# A minibinder on the helical face of acyl carrier protein

The binder covers a largely helical surface of acyl carrier protein from Burkholderia ubonensis. Along one target helix, hydrophobic side chains lie among acidic ones, and a neighbouring loop leads into a short helical stretch bearing an arginine.

Target sequence: MNPEMKFDHAATEAAVIAMLSELLGIPAAQINGEHRLLEDLALDSLEIIELAMELEDRWNVVIGRPQLEAIVTVRDVAMLLERPDK

Starting design, a minibinder of 91 residues: SPQRRFLAILVAKTKIVKRLVARVRNRRLRRALEEVIERIFAVLERLEEYIENGADEQFEFYAELLLEFLRKLIAYLRRVLANGGGEEEDQ

The predicted pose of the binder on its target:
């Protein structure tokens, strides 16, 4: 697989952005992959829990402490969903 | 069981939140906080499922995050009520 195919990741990132838009009540156009979950989008602890649980439900993944500690940005979430064990 | 004891603490703190929210006189703020309470109960239900399924690592992690949120929320509500926030939101 050519990891340089940037558009292969766009659908996952767009789905994550849409989910965050619903969770936070802000327009999807105001969210991008470089936004940091805590510093830019200001998720509180309840929103982090709800995000993790929604990811588990929609992508059928297991999200625990190692996964959540590894993600800083919206794009990190999308990358996690494409490689859930890594 | 330690997980059931932890869950009981979270439920007890949620009940404290409910009592404090009932004292908020600003109707718009009270309704928004009641929605937060509903979201907290949904998380509590999922935490109980983790206990029943033996997902101890997930339970402990999410329970710790929810406890952090509840402690901050209670502190916020006490400041709102102490400063006349139920009446001091500009009428």
């Amino acid at each position: 697989m050519n990891p340089e195919m940037k558009f292969d990741h766009a659908a996952t990132e767009a789905a994550v952005i849409a989910m965050l838009s619903e969770l936070l009540g802000i327009p999807a156009a105001q969210i991008n992959g470089e936004h940091r979950l805590l510093e830019d989008l200001a998720l509180d602890s309840l929103e982090i829990i709800e995000l993790a649980m929604e990811l588990e439900d929609r992508w059928n993944v297991v999200i625990g402490r190692p996964q959540l500690e590894a993600i800083v940005t919206v794009r990190d979430v999308a990358m996690l969903l494409e490689r859930p064990d890594k | 069981s330690p997980q059931r004891r932890f869950l009981a603490i979270l439920v007890a703190k949620t009940k404290i939140v409910k009592r404090l929210v009932a004292r908020v006189r600003n109707r718009r703020l009270r309704r928004a906080l009641e929605e937060v309470i509903e979201r907290i109960f949904a998380v509590l239900e999922r935490l109980e499922e983790y206990i029943e399924n033996g997902a101890d690592e997930q339970f402990e992690f999410y329970a710790e995050l929810l406890l952090e949120f509840l402690r901050k929320l209670i502190a916020y509500l006490r400041r709102v009520l102490a400063n006349g926030g139920g009446e001091e939101e500009d009428q």

All structures and binding outcomes here are computed, and none is measured. Each variant is made from the best design so far, called the parent, and compared with it.

## 1. Glu68 to Ile

Glu68, on the binder's third helix, hydrogen-bonds to the target's Ser45. What happens when isoleucine takes its place?

The variant is inferior by the score, so the starting design remains the parent. Ile68 makes no lasting contact with the target. A hydrocarbon side chain cannot accept a hydrogen bond, and losing that bond is the likely cost.

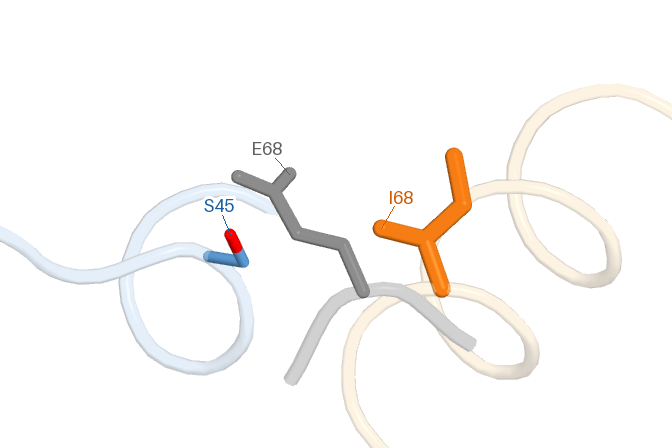
Glu68 to Ile beside target Ser45, with the old side chain in gray, the new one in orange and the target in blue. Only one of the repeated predictions is pictured each time, with dashes for its possible hydrogen bonds; the discussion ignores those that don't recur across predictions.

## 2. Glu88 to Ala

The binder's Glu88 lies in a loop near the chain's end and has no stable contact with the target. Does shortening it to alanine matter?

The score is essentially unchanged, and the parent stays. Ala88 does not engage the target either, which probably explains the indifference.

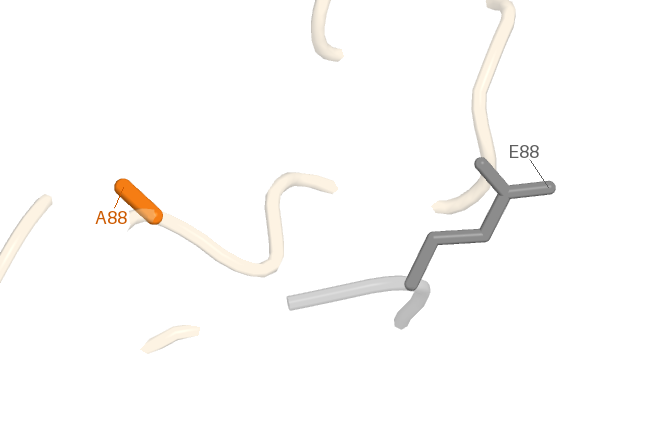
Glu88 to Ala, with the old binder laid onto the new pose and no target residue near enough to draw.

## 3. Arg46 to Asn

From the binder's second helix, Arg46 rests against the target's Met53 and forms salt bridges with its Glu56 and Asp57. How does a short, neutral asparagine compare?

It is inferior by the score and is dropped. Asn46 still touches Met53, but the salt bridges are gone, as is the contact between binder Phe69 and target Asp44. Removing a positive charge beside acidic residues plausibly accounts for the decline.

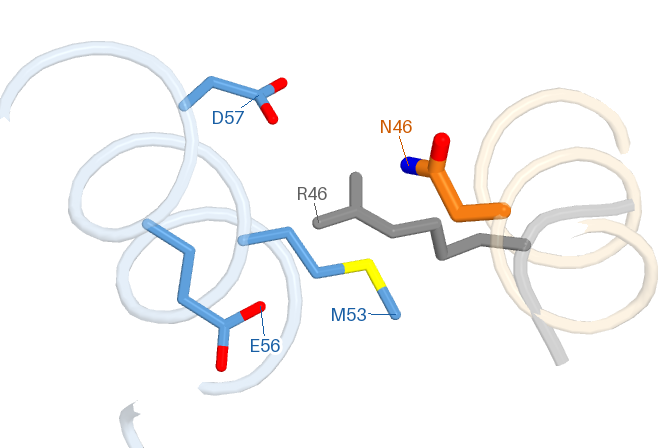
Arg46 to Asn with target Met53, Glu56 and Asp57.

## 4. Val43 to Ile

Val43, on the binder's second helix, sits against the target's Ile49. What does the extra carbon of isoleucine do?

By the score, this replacement is inferior, and valine stays. Ile43 reaches the target's Leu46 and Met53 as well as Ile49, while binder Phe69 loses touch with target Asp44. The added bulk may shift how the helices sit, so that more contact locally means a poorer fit overall.

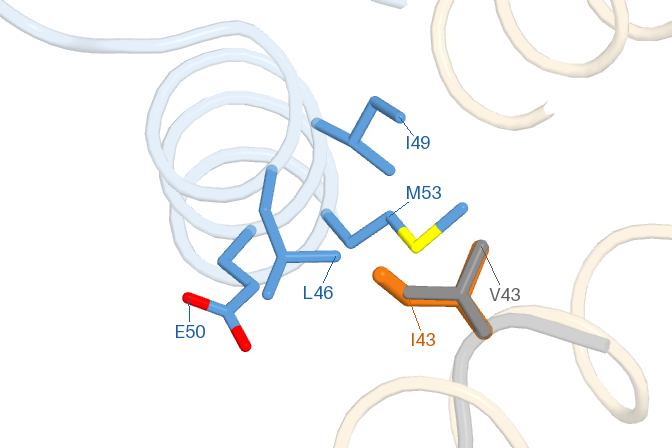
Val43 to Ile among target Leu46, Ile49, Glu50 and Met53.

## 5. Tyr50 to Gln

The binder's Tyr50, also on the second helix, hydrogen-bonds to target Glu56. What follows from putting glutamine there?

Variant and parent are about level by the score, and the parent is kept. Gln50 has no persistent partner on the target, so the tyrosine's bond appears to contribute little, perhaps because Glu56 has other partners on the binder.

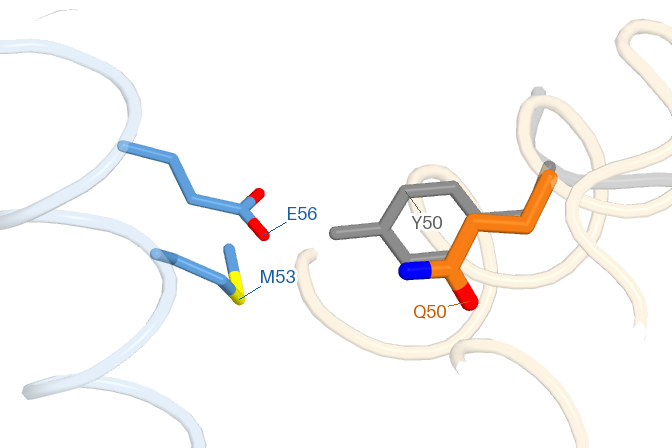
Tyr50 to Gln near target Met53 and Glu56.

## 6. Arg46 to Leu

The binder's Arg46 meets both the hydrophobic Met53 and the acidic Glu56 and Asp57 of the target. How does a purely hydrophobic leucine fare?

This variant is far inferior by the score and is discarded. Its position on the target cannot be predicted reliably, so no new contacts can be assigned. A reasonable inference is that leucine offers nothing to the carboxylates that arginine pairs with.

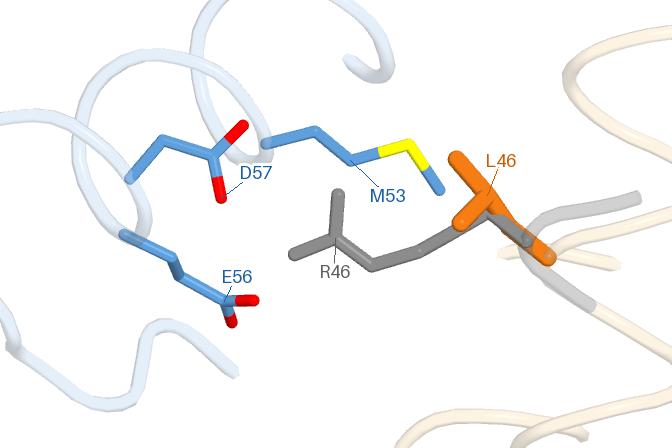
Arg46 to Leu, shown with target Met53, Glu56 and Asp57.

## 7. Arg46 to Gln

Glutamine is polar and longer than asparagine, though also uncharged. Can it stand in for the binder's Arg46 against target Met53, Glu56 and Asp57?

The score places it far below the parent, an inferior variant that goes no further. Gln46 keeps only the Met53 contact, again pointing to the missing charge. The contacts do not explain why it suffers more than asparagine.

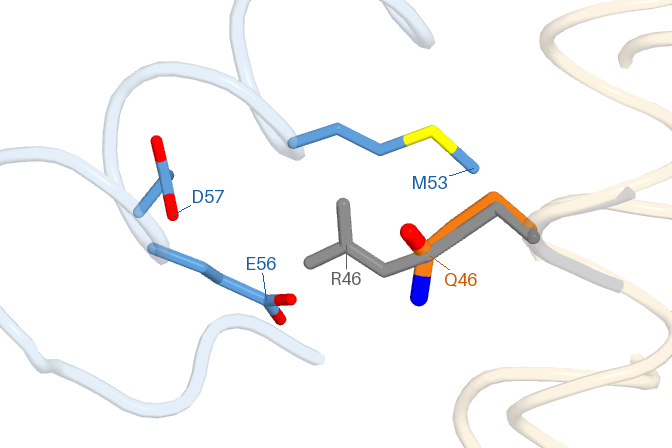
Arg46 to Gln alongside target Met53, Glu56 and Asp57.

## 8. Arg46 to Lys

The binder's Arg46 lies over target Met53 and pairs its charge with Glu56 and Asp57. What if lysine supplies the charge?

Lysine is inferior by the score, so arginine remains. Lys46 touches Met53 and bridges to Asp57, but not to Glu56. Charge alone seems insufficient: arginine's broad guanidinium group can span neighbouring carboxylates more readily than lysine's compact amino group.

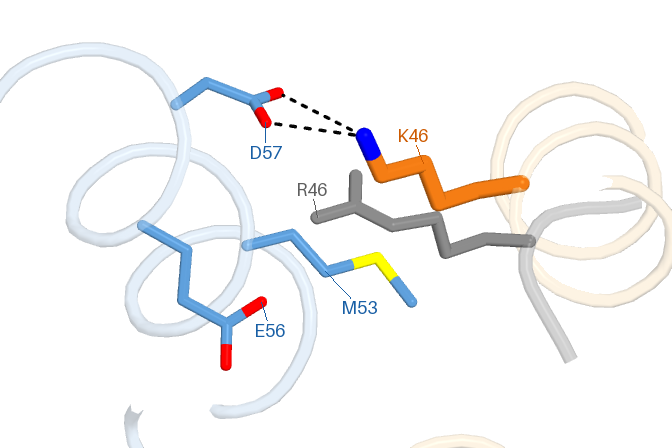
Arg46 to Lys facing target Met53, Glu56 and Asp57.

## 9. Phe61 to Asp

Phe61, on the binder's third helix, lies against the target's Gly64, Arg65 and Leu68. What comes of placing an aspartate near that arginine?

The result is inferior by the score and is not adopted. Asp61 contacts Arg65, forming a salt bridge with it and a hydrogen bond to its backbone, and binder Tyr62 now presses against target Glu56. However, the contacts with Gly64 and Leu68 vanish. The new polar bonds probably fail to repay the lost packing and the cost of drawing a carboxylate out of water.

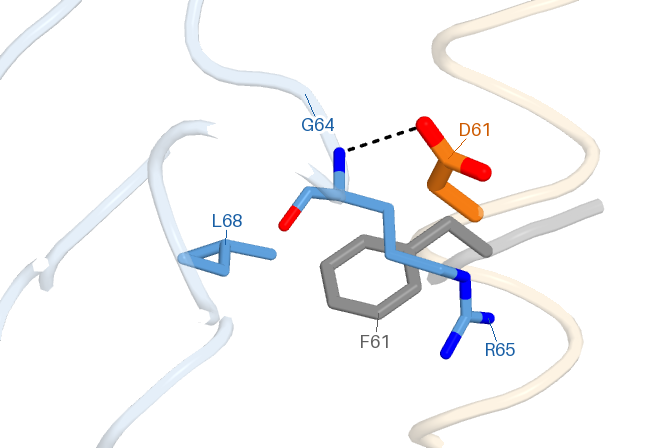
Phe61 to Asp with target Gly64, Arg65 and Leu68.

## 10. Arg39 to Met

On the binder's second helix, Arg39 leans on target Leu46 and forms a salt bridge with target Glu50. How does methionine, long but uncharged, perform?

It is inferior by a wide margin in the score, and the parent stands. Met39 touches Glu50 without pairing with its charge and no longer meets Leu46. The salt bridge from binder Glu64 to target Arg65 also disappears, suggesting that Arg39 helps position the whole binder.

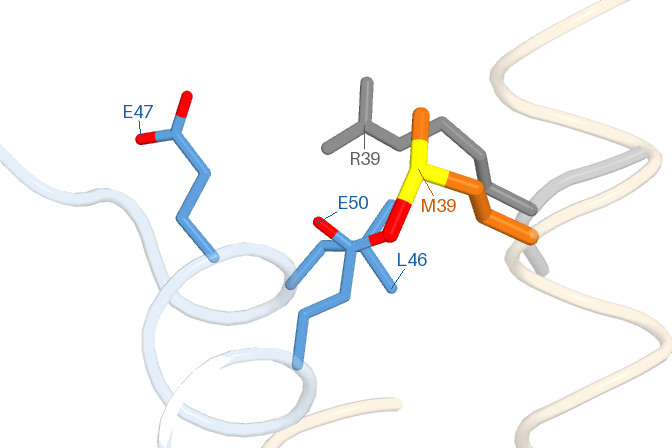
Arg39 to Met near target Leu46, Glu47 and Glu50.

## 11. Leu65 to Phe

Leu65, on the binder's third helix, contacts the target's Ile49. What is the effect of a larger, aromatic phenylalanine?

The variant comes out inferior by the score, so leucine is retained. Phe65 touches the target's Ser45 and Ile48 in addition to Ile49. These contacts alone do not explain the decline, though the ring may be too bulky for the space.

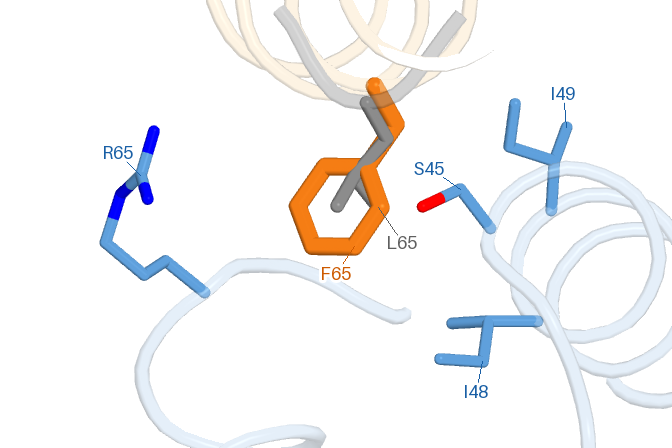
Leu65 to Phe among target Ser45, Ile48, Ile49 and Arg65.

## 12. Phe61 to Leu

The ring of the binder's Phe61 covers target Gly64, Arg65 and Leu68. How does the smaller leucine compare?

Leucine is superior by the score, and this variant becomes the parent. Leu61 meets the same target residues. Unlike aspartate, it preserves the nonpolar packing, and it may fit more comfortably than the ring, although the contacts do not distinguish leucine from phenylalanine.

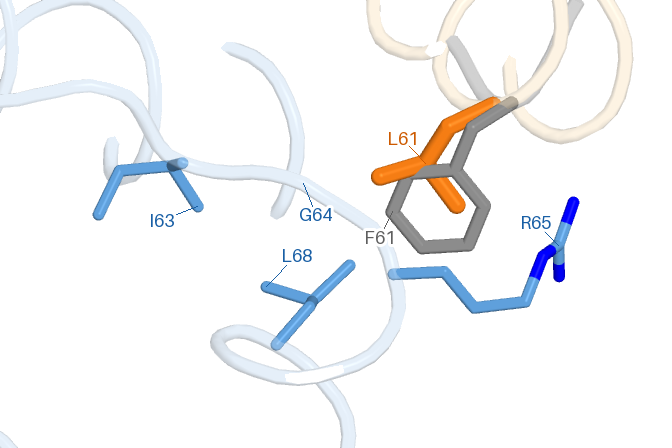
Phe61 to Leu beside target Ile63, Gly64, Arg65 and Leu68.

## 13. Leu66 to Phe

Leu66, on the binder's third helix, only grazes the target's Leu46 and Ile49. What happens when it grows to phenylalanine?

By the score, the variant is inferior to the new parent and is set aside. Phe66 does settle against both target residues. Closer contact is thus no guarantee of improvement, and the ring may crowd its neighbours.

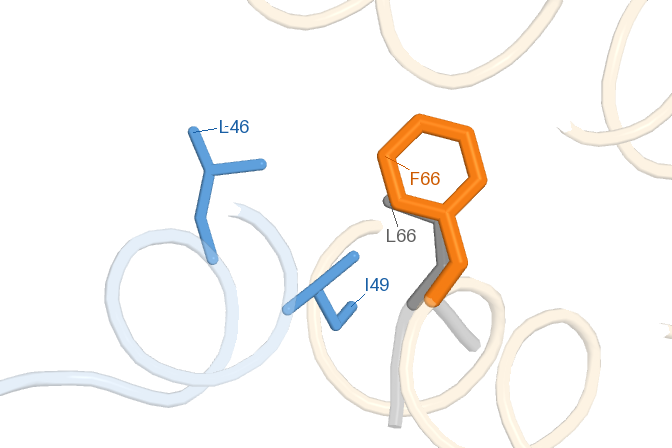
Leu66 to Phe with target Leu46 and Ile49.

## 14. Tyr62 to Phe

Tyr62, on the binder's third helix, nestles against target Ile49, Ala52 and Met53, and hydrogen-bonds to target Glu56 and the backbone of Ile63. What does removing its hydroxyl do?

The replacement is superior by the score and joins Leu61 in the parent. Phe62 keeps the hydrophobic contacts and now lies against Ile63, while the hydrogen bonds are lost. This largely nonpolar site probably suits a plain ring, since burying a hydroxyl can cost more than its bonds return.

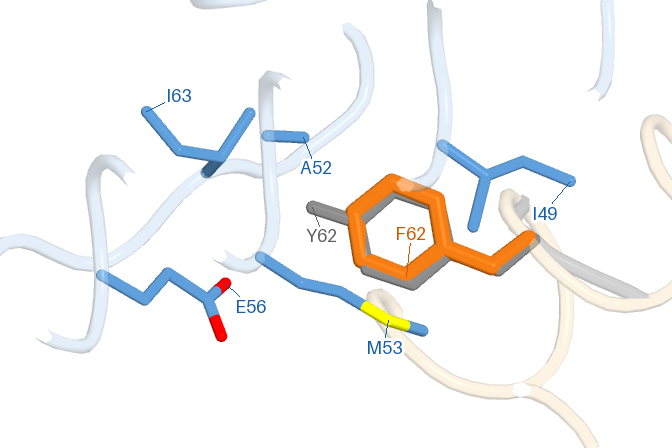
Tyr62 to Phe among target Ile49, Ala52, Met53, Glu56 and Ile63.

## 15. Glu68 to Ile

In the current parent, the binder's Glu68 only brushes target Ser45. How does isoleucine fare in this setting?

The two designs score about the same, and glutamate stays. Ile68 also just brushes Ser45, while the backbone of binder Leu65 gains a hydrogen bond to that serine. Unlike in variant 1, Glu68 has no hydrogen bond to lose, which may be why the same replacement now costs little.

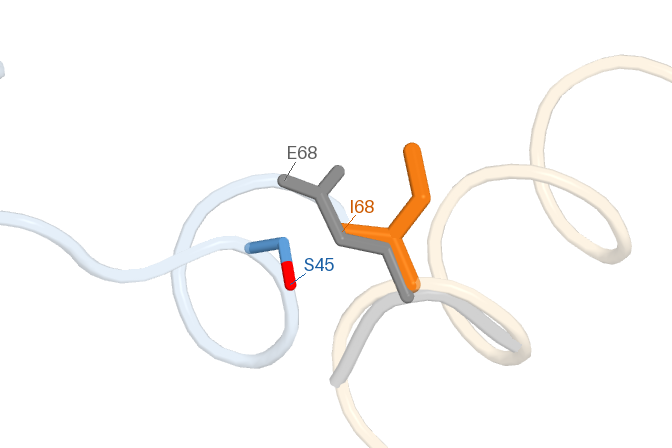
Glu68 to Ile next to target Ser45.

## 16. Glu34 to Gln

Glu34, on the binder's second helix, makes no sustained contact with the target. Does neutralizing it to glutamine have an effect?

The score hardly moves, and the parent is retained. Gln34 likewise finds no target partner, so this charge seems unimportant to the interface.

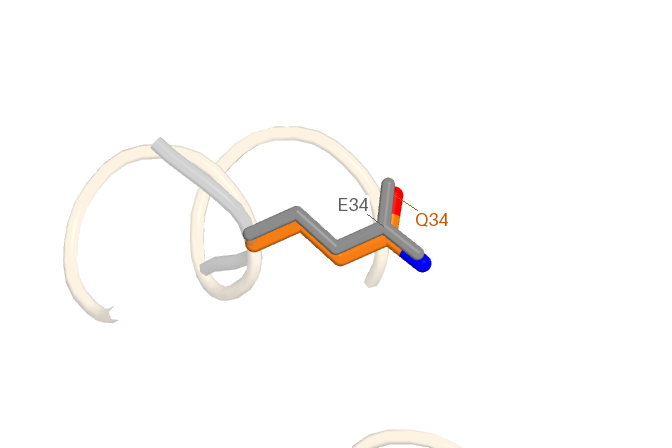
Glu34 to Gln, with no target residue close enough to draw.

## What the target asks of a binder

The best design carries Phe61 to Leu and Tyr62 to Phe. It is superior to the start by the score, and its interface is predicted with confidence.

Final sequence: SPQRRFLAILVAKTKIVKRLVARVRNRRLRRALEEVIERIFAVLERLEEYIENGADEQFELFAELLLEFLRKLIAYLRRVLANGGGEEEDQ

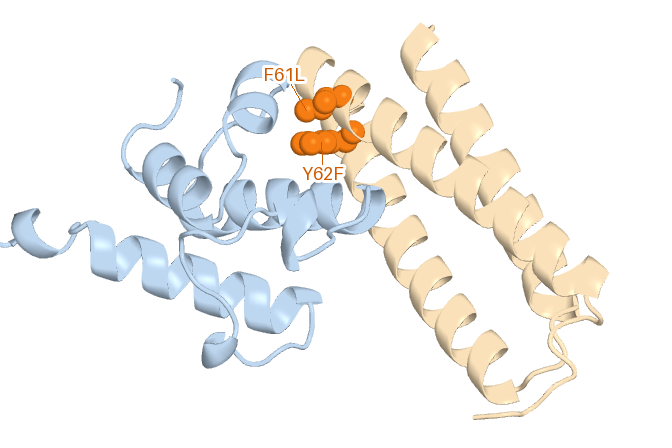
The whole final complex, with the target in pale blue, the binder in pale orange and the side chains that differ from the start as orange spheres.

The predictions favor a hydrophobic centre flanked by salt bridges. On the binder's second helix, they favor Arg39 opposite target Glu50 and Arg46 opposite target Glu56 and Asp57. Every uncharged replacement tried at these positions is inferior, and even lysine falls short at 46.

In the centre, they favor phenylalanine over tyrosine at binder position 62, against target Ile49, Ala52, Met53 and Ile63. At 61, facing target Gly64, Arg65 and Leu68, leucine is preferred to a ring or an acid. The binder's Val43, Leu65 and Leu66, around target Ile49, do better than the larger residues tried, while positions 34, 50 and 88 tolerate their tested replacements.

For predicted binding, the things to avoid are giving up the arginines, adding bulk around target Ile49, and trading nonpolar packing at binder position 61 for polar bonds.